The target is NADH-quinone oxidoreductase subunit C from Synergistota.

Target sequence: MYKAMLNFEARPAEELKSFLEEKLGNKIKNIEIRARTAGKEEKVAFHDLWISCSKDALIELVDLLSEFDFPIFHVISGDDVGDCILLNYHFSLFSSAGRGKRLGVVVSVLVPKNELSVPSLYDRIPGIEYSEREMHEMLGVFFESLPDRSLVFLPEDWDEKVHPWRRDESGLSSRHIRELS

Starting minibinder sequence: RKLQDIEPEEYDEEDNDPSTLIFRFDDGVSYSVERKPGTTYILVEGDKVYLIDKDGNETEAKLYDN

Co-folded model of the target and the binder:
Amino acid sequence: MYKAMLNFEARPAEELKSFLEEKLGNKIKNIEIRARTAGKEEKVAFHDLWISCSKDALIELVDLLSEFDFPIFHVISGDDVGDCILLNYHFSLFSSAGRGKRLGVVVSVLVPKNELSVPSLYDRIPGIEYSEREMHEMLGVFFESLPDRSLVFLPEDWDEKVHPWRRDESGLSSRHIRELS
Amino acid sequence: RKLQDIEPEEYDEEDNDPSTLIFRFDDGVSYSVERKPGTTYILVEGDKVYLIDKDGNETEAKLYDN
């Protein structure tokens, strides 16, 4: 049975960090709380939790976040970093607890090009679909169990073996660059 | 159906405790849900929404079509 919890009382970022370290152990490659100041009026401190984890821990990580609050998904960013594709998942927790109480959560995974697949988060967070389709389309990452992997942004007649954001032989050639402009 | 997104019905950047939330589901259906004063968290189970206060008292929320 599907369940979601929205928490109107924010919890400290350090509590979440300690919880994730305990539950995920060495699947966490790095985890760090960062503070930043935002707003036009005088300083309101915001915290972001930055997590690097193994790709096979991604679903478990999201389930653990959901024990604190339903994660609001914003976007996936992606980059070809050589031997891997780097994916950064951007969420917020405690968005319903008040404007100054929101916790940003960034989850980074490296997806090796020799095993270019990662679990889809669609079953947990349906709003992630178009970002996952974008990462598949532009970078060639295969999202396991994503129901629809068709093109979203590229033309319908695009050669789907060409992934515009790749920096290897699967990326753009000078011919493709001309056609896109 | 699964919850896709939640936002205030009337956006007010200074309102830290909005009284009405819009729940959007993955089938394209949305409902307005009025927050009862004193709610500490909300549970969504299937097509039902429950408001829970600090003492653990549970009230089923009324869902208004958008």

All structures and binding effects described here are computational predictions rather than measurements.

## Design 1: L3V/R35I

The L3V/R35I pair is predicted to weaken binding, and the starting design remains the running best. Both positions lie in binder loops. L3 rests against target Y2 and F70 and makes a backbone hydrogen bond to Y2, while R35 lies against target F8. Shorter, β-branched side chains may reach these aromatic rings less well, but the variant cannot be placed reliably on the target, so its contacts are unknown.

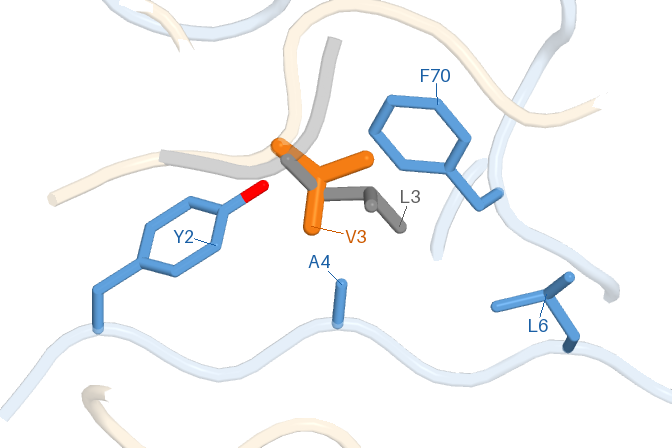
L3V beside target Y2, A4, L6 and F70, with the old side chain in gray, the new one in orange and target residues in blue. These views use one predicted model apiece and draw its polar contacts as dashes; the discussion ignores those that don't recur across predictions.

## Design 2: L3F/D17K

Combining L3F with D17K is predicted to strengthen binding greatly, and both substitutions are carried forward. Binder F3 keeps the contact with target F70 and exchanges Y2 for A4. In the binder's second strand, D17 has no stable partner, whereas K17 forms a salt bridge with target E9 and hydrogen bonds to the backbone of F8 and A97. Binder Y11 also gains contact with target G98, and binder P18 with target F8 and S96. A long, positive side chain plausibly suits an acidic residue flanked by backbone carbonyls, although its contribution cannot be separated from that of F3.

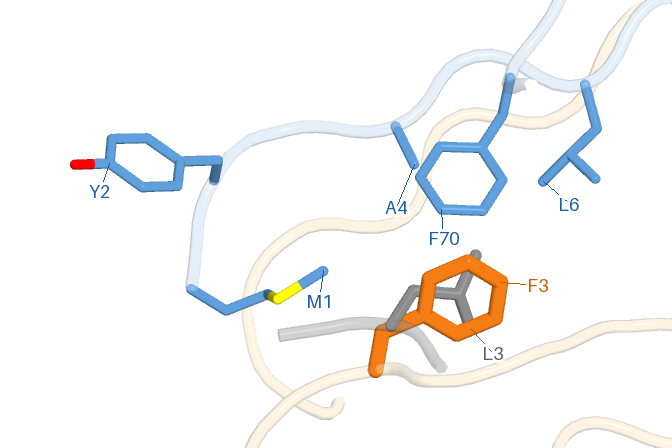
L3F with target M1, Y2, A4, L6 and F70.

## Design 3: Y11E/L43V

With Y11E/L43V, binding is predicted to weaken relative to the running best. Y11, in the binder's first strand, lies against target G98 and R99, and glutamate holds neither contact despite a charge complementary to arginine. In the fourth strand, L43 touches target K3 and M5, while the shorter valine reaches only K3. Binder E13 and N16 also lose interactions with target G98 or R99. Reduced packing at either position could explain the result.

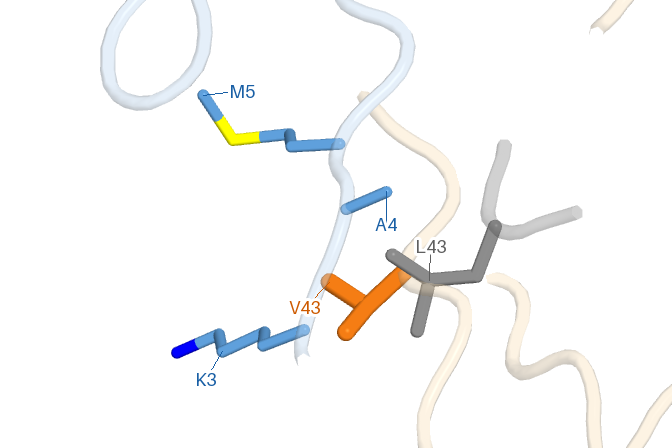
L43V next to target K3, A4 and M5.

## Design 4: Y41K

The single substitution Y41K is predicted to strengthen binding and joins the running best. From the binder's fourth strand, tyrosine contacts target M5, and lysine contacts both M5 and N7. Binder F3 gains a backbone hydrogen bond to target Y2, and binder E45 a salt bridge with target K3. Lysine's flexible hydrocarbon stem may preserve packing against methionine while its polar end suits the neighboring asparagine.

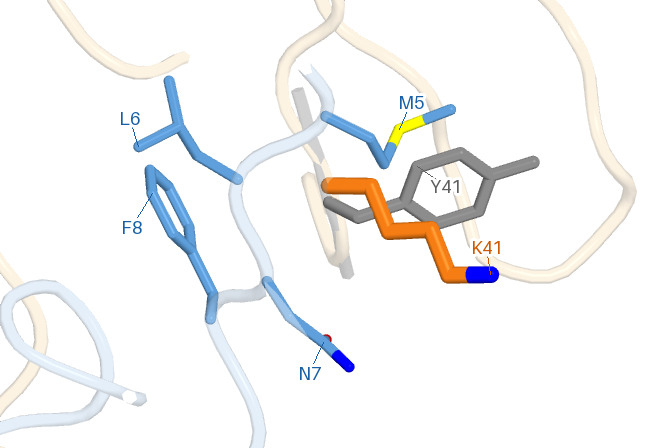
Y41K alongside target M5, L6, N7 and F8.

## Design 5: K17S/L43V

K17S/L43V is predicted to weaken binding sharply and is not retained. Binder S17 only grazes target G98, losing lysine's salt bridge with E9 and its hydrogen bonds to the F8 and A97 backbone. Binder position 43 trades target M5 for K3. Serine is probably too short to replace the lysine interactions, though L43V, which also appears in design 3, may share the cost.

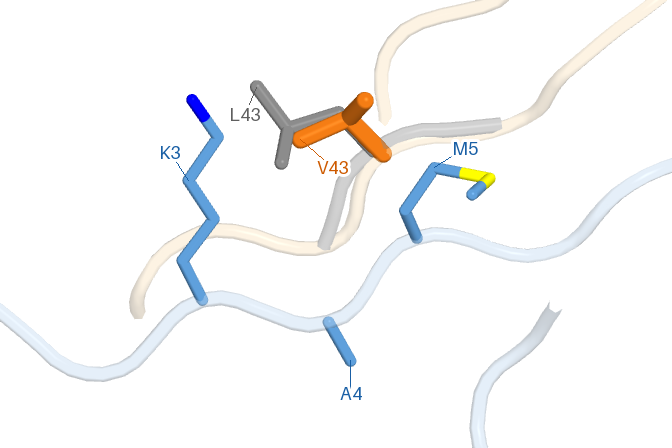
L43V shown with target K3, A4 and M5.

## Design 6: T40F/V44W

A large weakening of binding is predicted for T40F/V44W, leaving the running best unchanged. Both fourth-strand positions keep their main-chain hydrogen bonds, 40 with target F8 and 44 with target A4. F40 adds no packing, while W44 spreads across target A4, M5, L6 and F70. The binder shifts, however, and its F3 loses target A4, L6 and the hydrogen bond to Y2. Tryptophan may be competing for a surface that F3 already occupies.

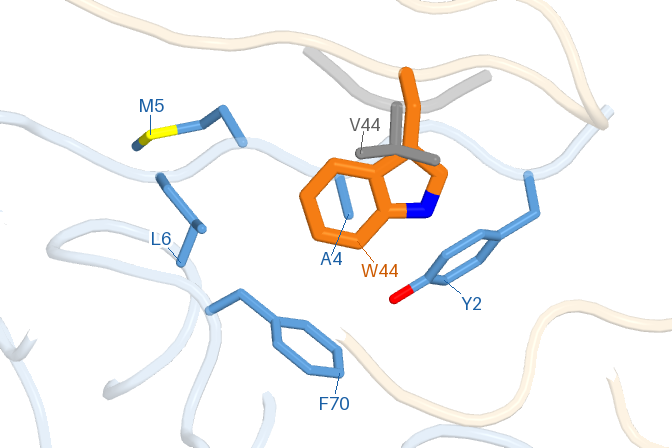
V44W among target Y2, A4, M5, L6 and F70.

## Design 7: I52F

On its own, I52F is predicted to weaken binding, so isoleucine stays. I52, in the binder's fifth strand, rests on target M5, whereas phenylalanine makes no lasting contact with the target. Both side chains are hydrophobic, which suggests that shape matters here and that the rigid ring cannot take up the position of the branched chain.

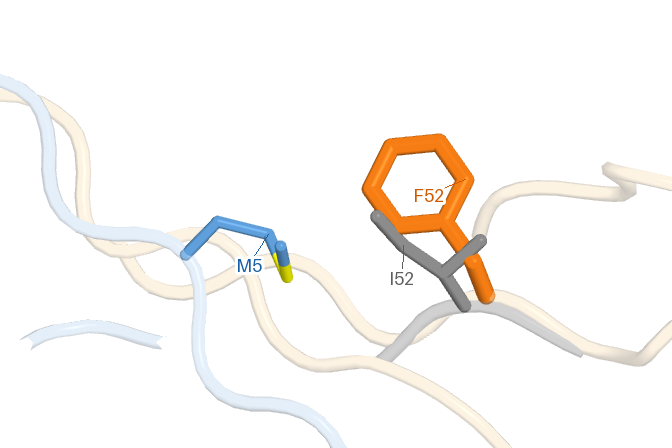
I52F near target M5.

## Design 8: K17S/T40P

Together, K17S and T40P are predicted to weaken binding severely, and neither is kept. In the running best, binder K17 engages target F8, E9 and A97, and binder T40 pairs its backbone with that of target F8. The variant yields no dependable model of the complex. Serine lacks lysine's reach and charge, and proline lacks an amide hydrogen and tends to distort strands, so both could disturb the region around target F8.

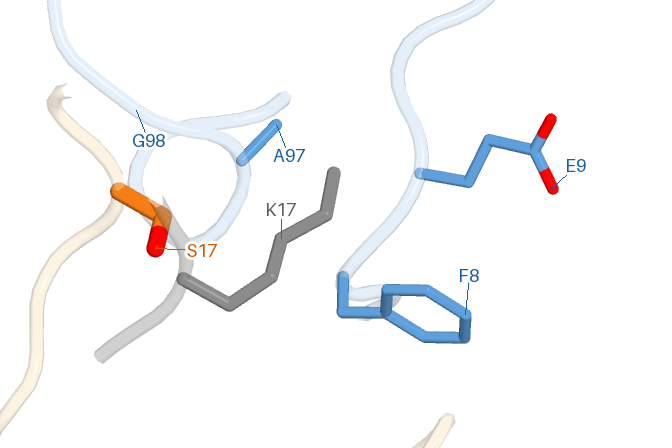
K17S with target F8, E9, A97 and G98.

## Design 9: I6R/P18S

I6R/P18S is predicted to weaken binding, and the running best stands. In the binder's first strand, I6 sits against the hydrophobic target residues L6 and I72; arginine instead touches and hydrogen bonds to target S96. Binder P18 loses its own S96 contact on becoming serine, and binder N16 releases target G98 and R99. The new polar interaction apparently does not repay these losses.

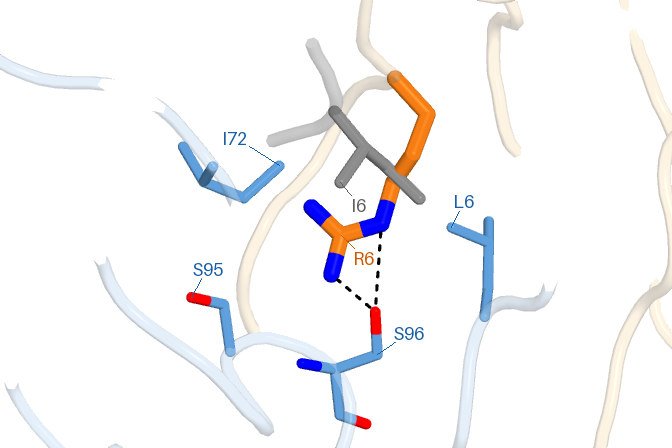
I6R beside target L6, I72, S95 and S96.

## Design 10: T39Y/E45Y

Binding is predicted to weaken with T39Y/E45Y, which is not carried forward. Binder loop residue T39 lies against target F8, but the larger tyrosine only brushes it. In the fourth strand, Y45 preserves glutamate's packing against target M1 and K3 but cannot form the salt bridge to K3. The added aromatic surface thus finds no new partner, and the lost charge pair is one plausible cost.

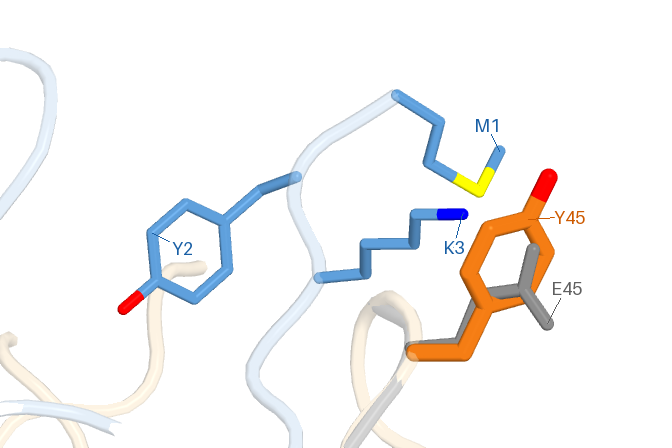
E45Y next to target M1, Y2 and K3.

## Design 11: Y11S/D26I

The Y11S/D26I design is predicted to weaken binding greatly and is set aside. Binder loop position 26 goes from glancing contact with target Y122 and P126 to firmer packing against P126. Binder S11, however, loses tyrosine's contacts with target G98 and R99, and binder F3, N16 and K17 each lose a hydrogen bond. Taken with design 3, this suggests that the ring at 11 supports the surrounding interface, although neither design isolates it.

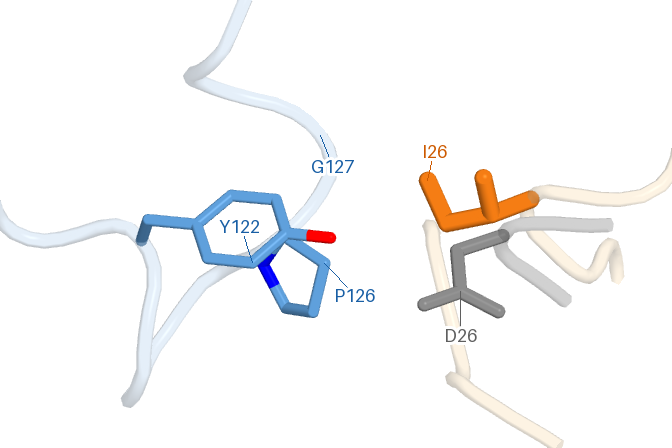
D26I with target Y122, P126 and G127.

## Design 12: E14K/N16D

For E14K/N16D, the prediction is weaker binding, so the running best is unchanged. Binder loop position 14 has no persistent target contact with either charge. In the second strand, N16 rests against target G98 and R99 and hydrogen bonds to both the backbone and side chain of R99; aspartate keeps none of this. Binder K17 also loses its bond to target F8. A new salt bridge between binder E13 and target K101 appears insufficient to compensate.

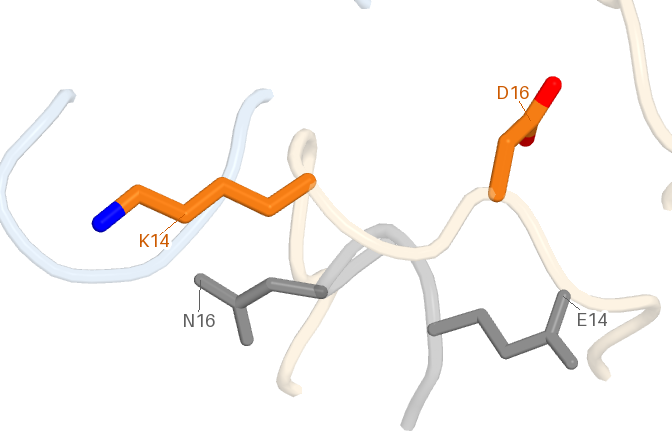
E14K/N16D, with the old binder superimposed on the new pose and no target residue close enough to draw.

## Design 13: D5E/K17R

The charge-conserving pair D5E/K17R is predicted to weaken binding and is not retained. Binder position 5, in the first strand, only skims target I72 as either acid. R17 stays near target F8, E9, A97 and G98 but makes neither lysine's hydrogen bonds nor its salt bridge. Positive charge alone therefore seems insufficient, and lysine's compact amino group may fit where arginine's broad guanidinium does not.

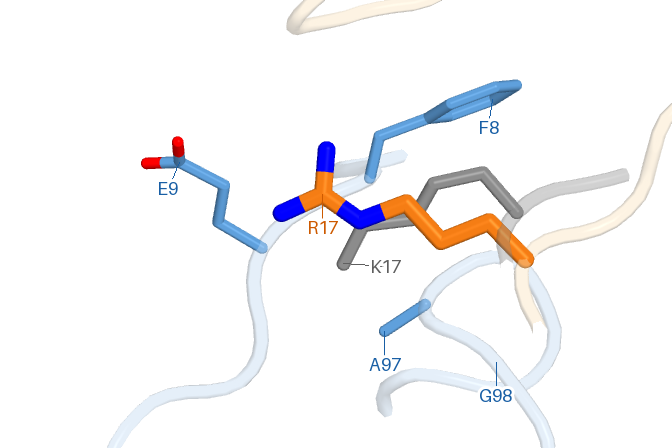
K17R among target F8, E9, A97 and G98.

## Design 14: F3L/I42L

F3L/I42L is predicted to strengthen binding and becomes the running best. Back as leucine, binder position 3 keeps target Y2 and F70 but gives up A4 and L6. In the fourth strand, L42 retains the main-chain bond with target L6 and packing against F8, while losing side-chain contact with L6. Binder P8 gains target S96 and binder T40 gains target E9, although the salt bridge from binder K17 disappears. These mixed changes do not clearly explain the improvement.

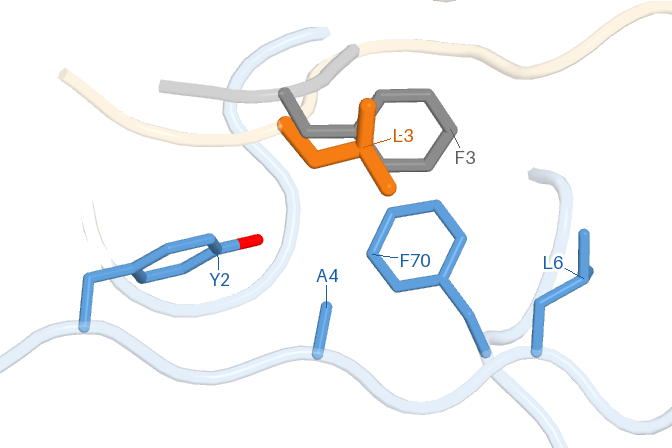
F3L alongside target Y2, A4, L6 and F70.

## Design 15: L3K/L42Y

Introducing L3K/L42Y is predicted to weaken binding substantially, so both leucines stay. Binder K3 still touches target Y2 but loses the backbone hydrogen bond and the F70 contact, and its neighbors K2 and Q4 lose interactions with target Y2, D123 and G127. Binder Y42 adds packing against target L6 and a hydrogen bond to S96. A charge at the aromatic patch may loosen the binder's N-terminus, though tyrosine's bulk could also contribute.

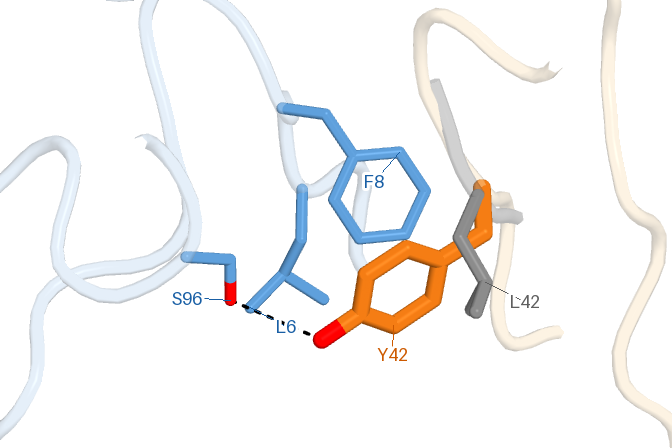
L42Y with target L6, F8 and S96.

## Design 16: N16D/L42M

N16D/L42M is predicted to leave binding about the same and does not replace the running best. Binder M42 reproduces leucine's interactions with target L6 and F8. Binder D16 exchanges asparagine's packing against target G98 and hydrogen bonds to R99 for a salt bridge with R99. That bridge may offset the losses, but its absence in design 12 suggests that aspartate's behavior depends on the surrounding sequence.

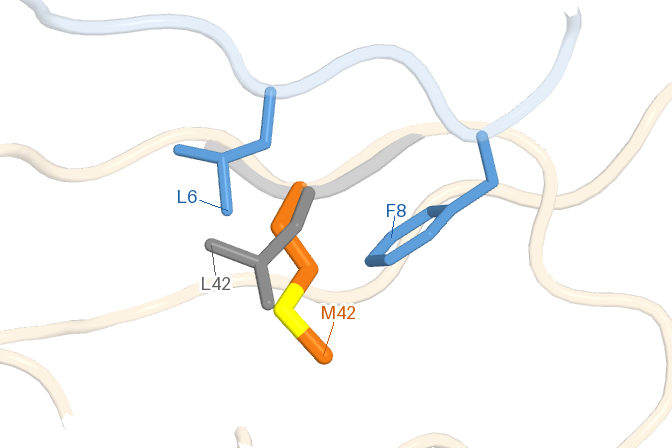
L42M beside target L6 and F8.

## The best design and what the predictions favor

Design 14 is the best overall. It differs from the starting design by D17K/Y41K/I42L and is predicted to bind much more strongly, with a confidently modelled interface.

Final sequence: RKLQDIEPEEYDEEDNKPSTLIFRFDDGVSYSVERKPGTTKLLVEGDKVYLIDKDGNETEAKLYDN

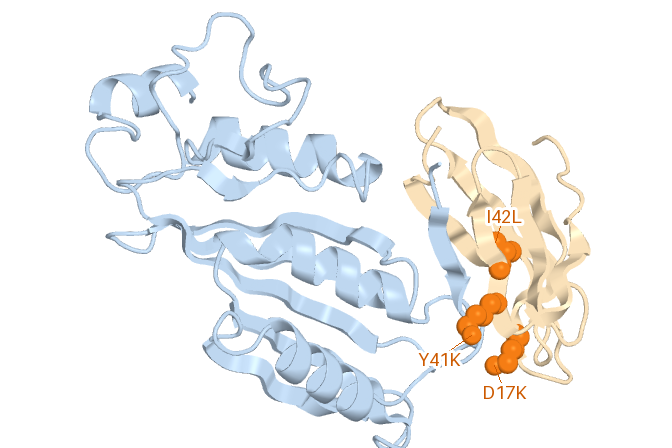
The whole final complex, with the target in pale blue, the binder in pale orange and the D17K/Y41K/I42L side chains as orange spheres.

The predictions favor a binder that pairs with the target's N-terminal segment, through main-chain bonds from binder positions 40, 42, 44 and 46 to target F8, L6, A4 and Y2. Medium-sized hydrophobic side chains suit the adjoining surface: leucine at binder position 3 against target Y2 and F70, isoleucine at 6 against target L6, and leucine or perhaps methionine at 42 against target F8. Single substitutions support lysine over tyrosine at 41 and isoleucine over phenylalanine at 52.

Around this core, the favored binder has lysine at 17 to reach the target's F8 and A97 backbone, tyrosine at 11 and a polar residue such as asparagine at 16 for target G98 and R99, and glutamate at 45 opposite target K3. The predictions disfavor designs with serine or arginine at 17, loss of the ring at 11, positive charge at 3 or 6, proline at 40 or tryptophan at 44. Each of these cautions rests on paired substitutions and is less certain than the preferences at 41 and 52.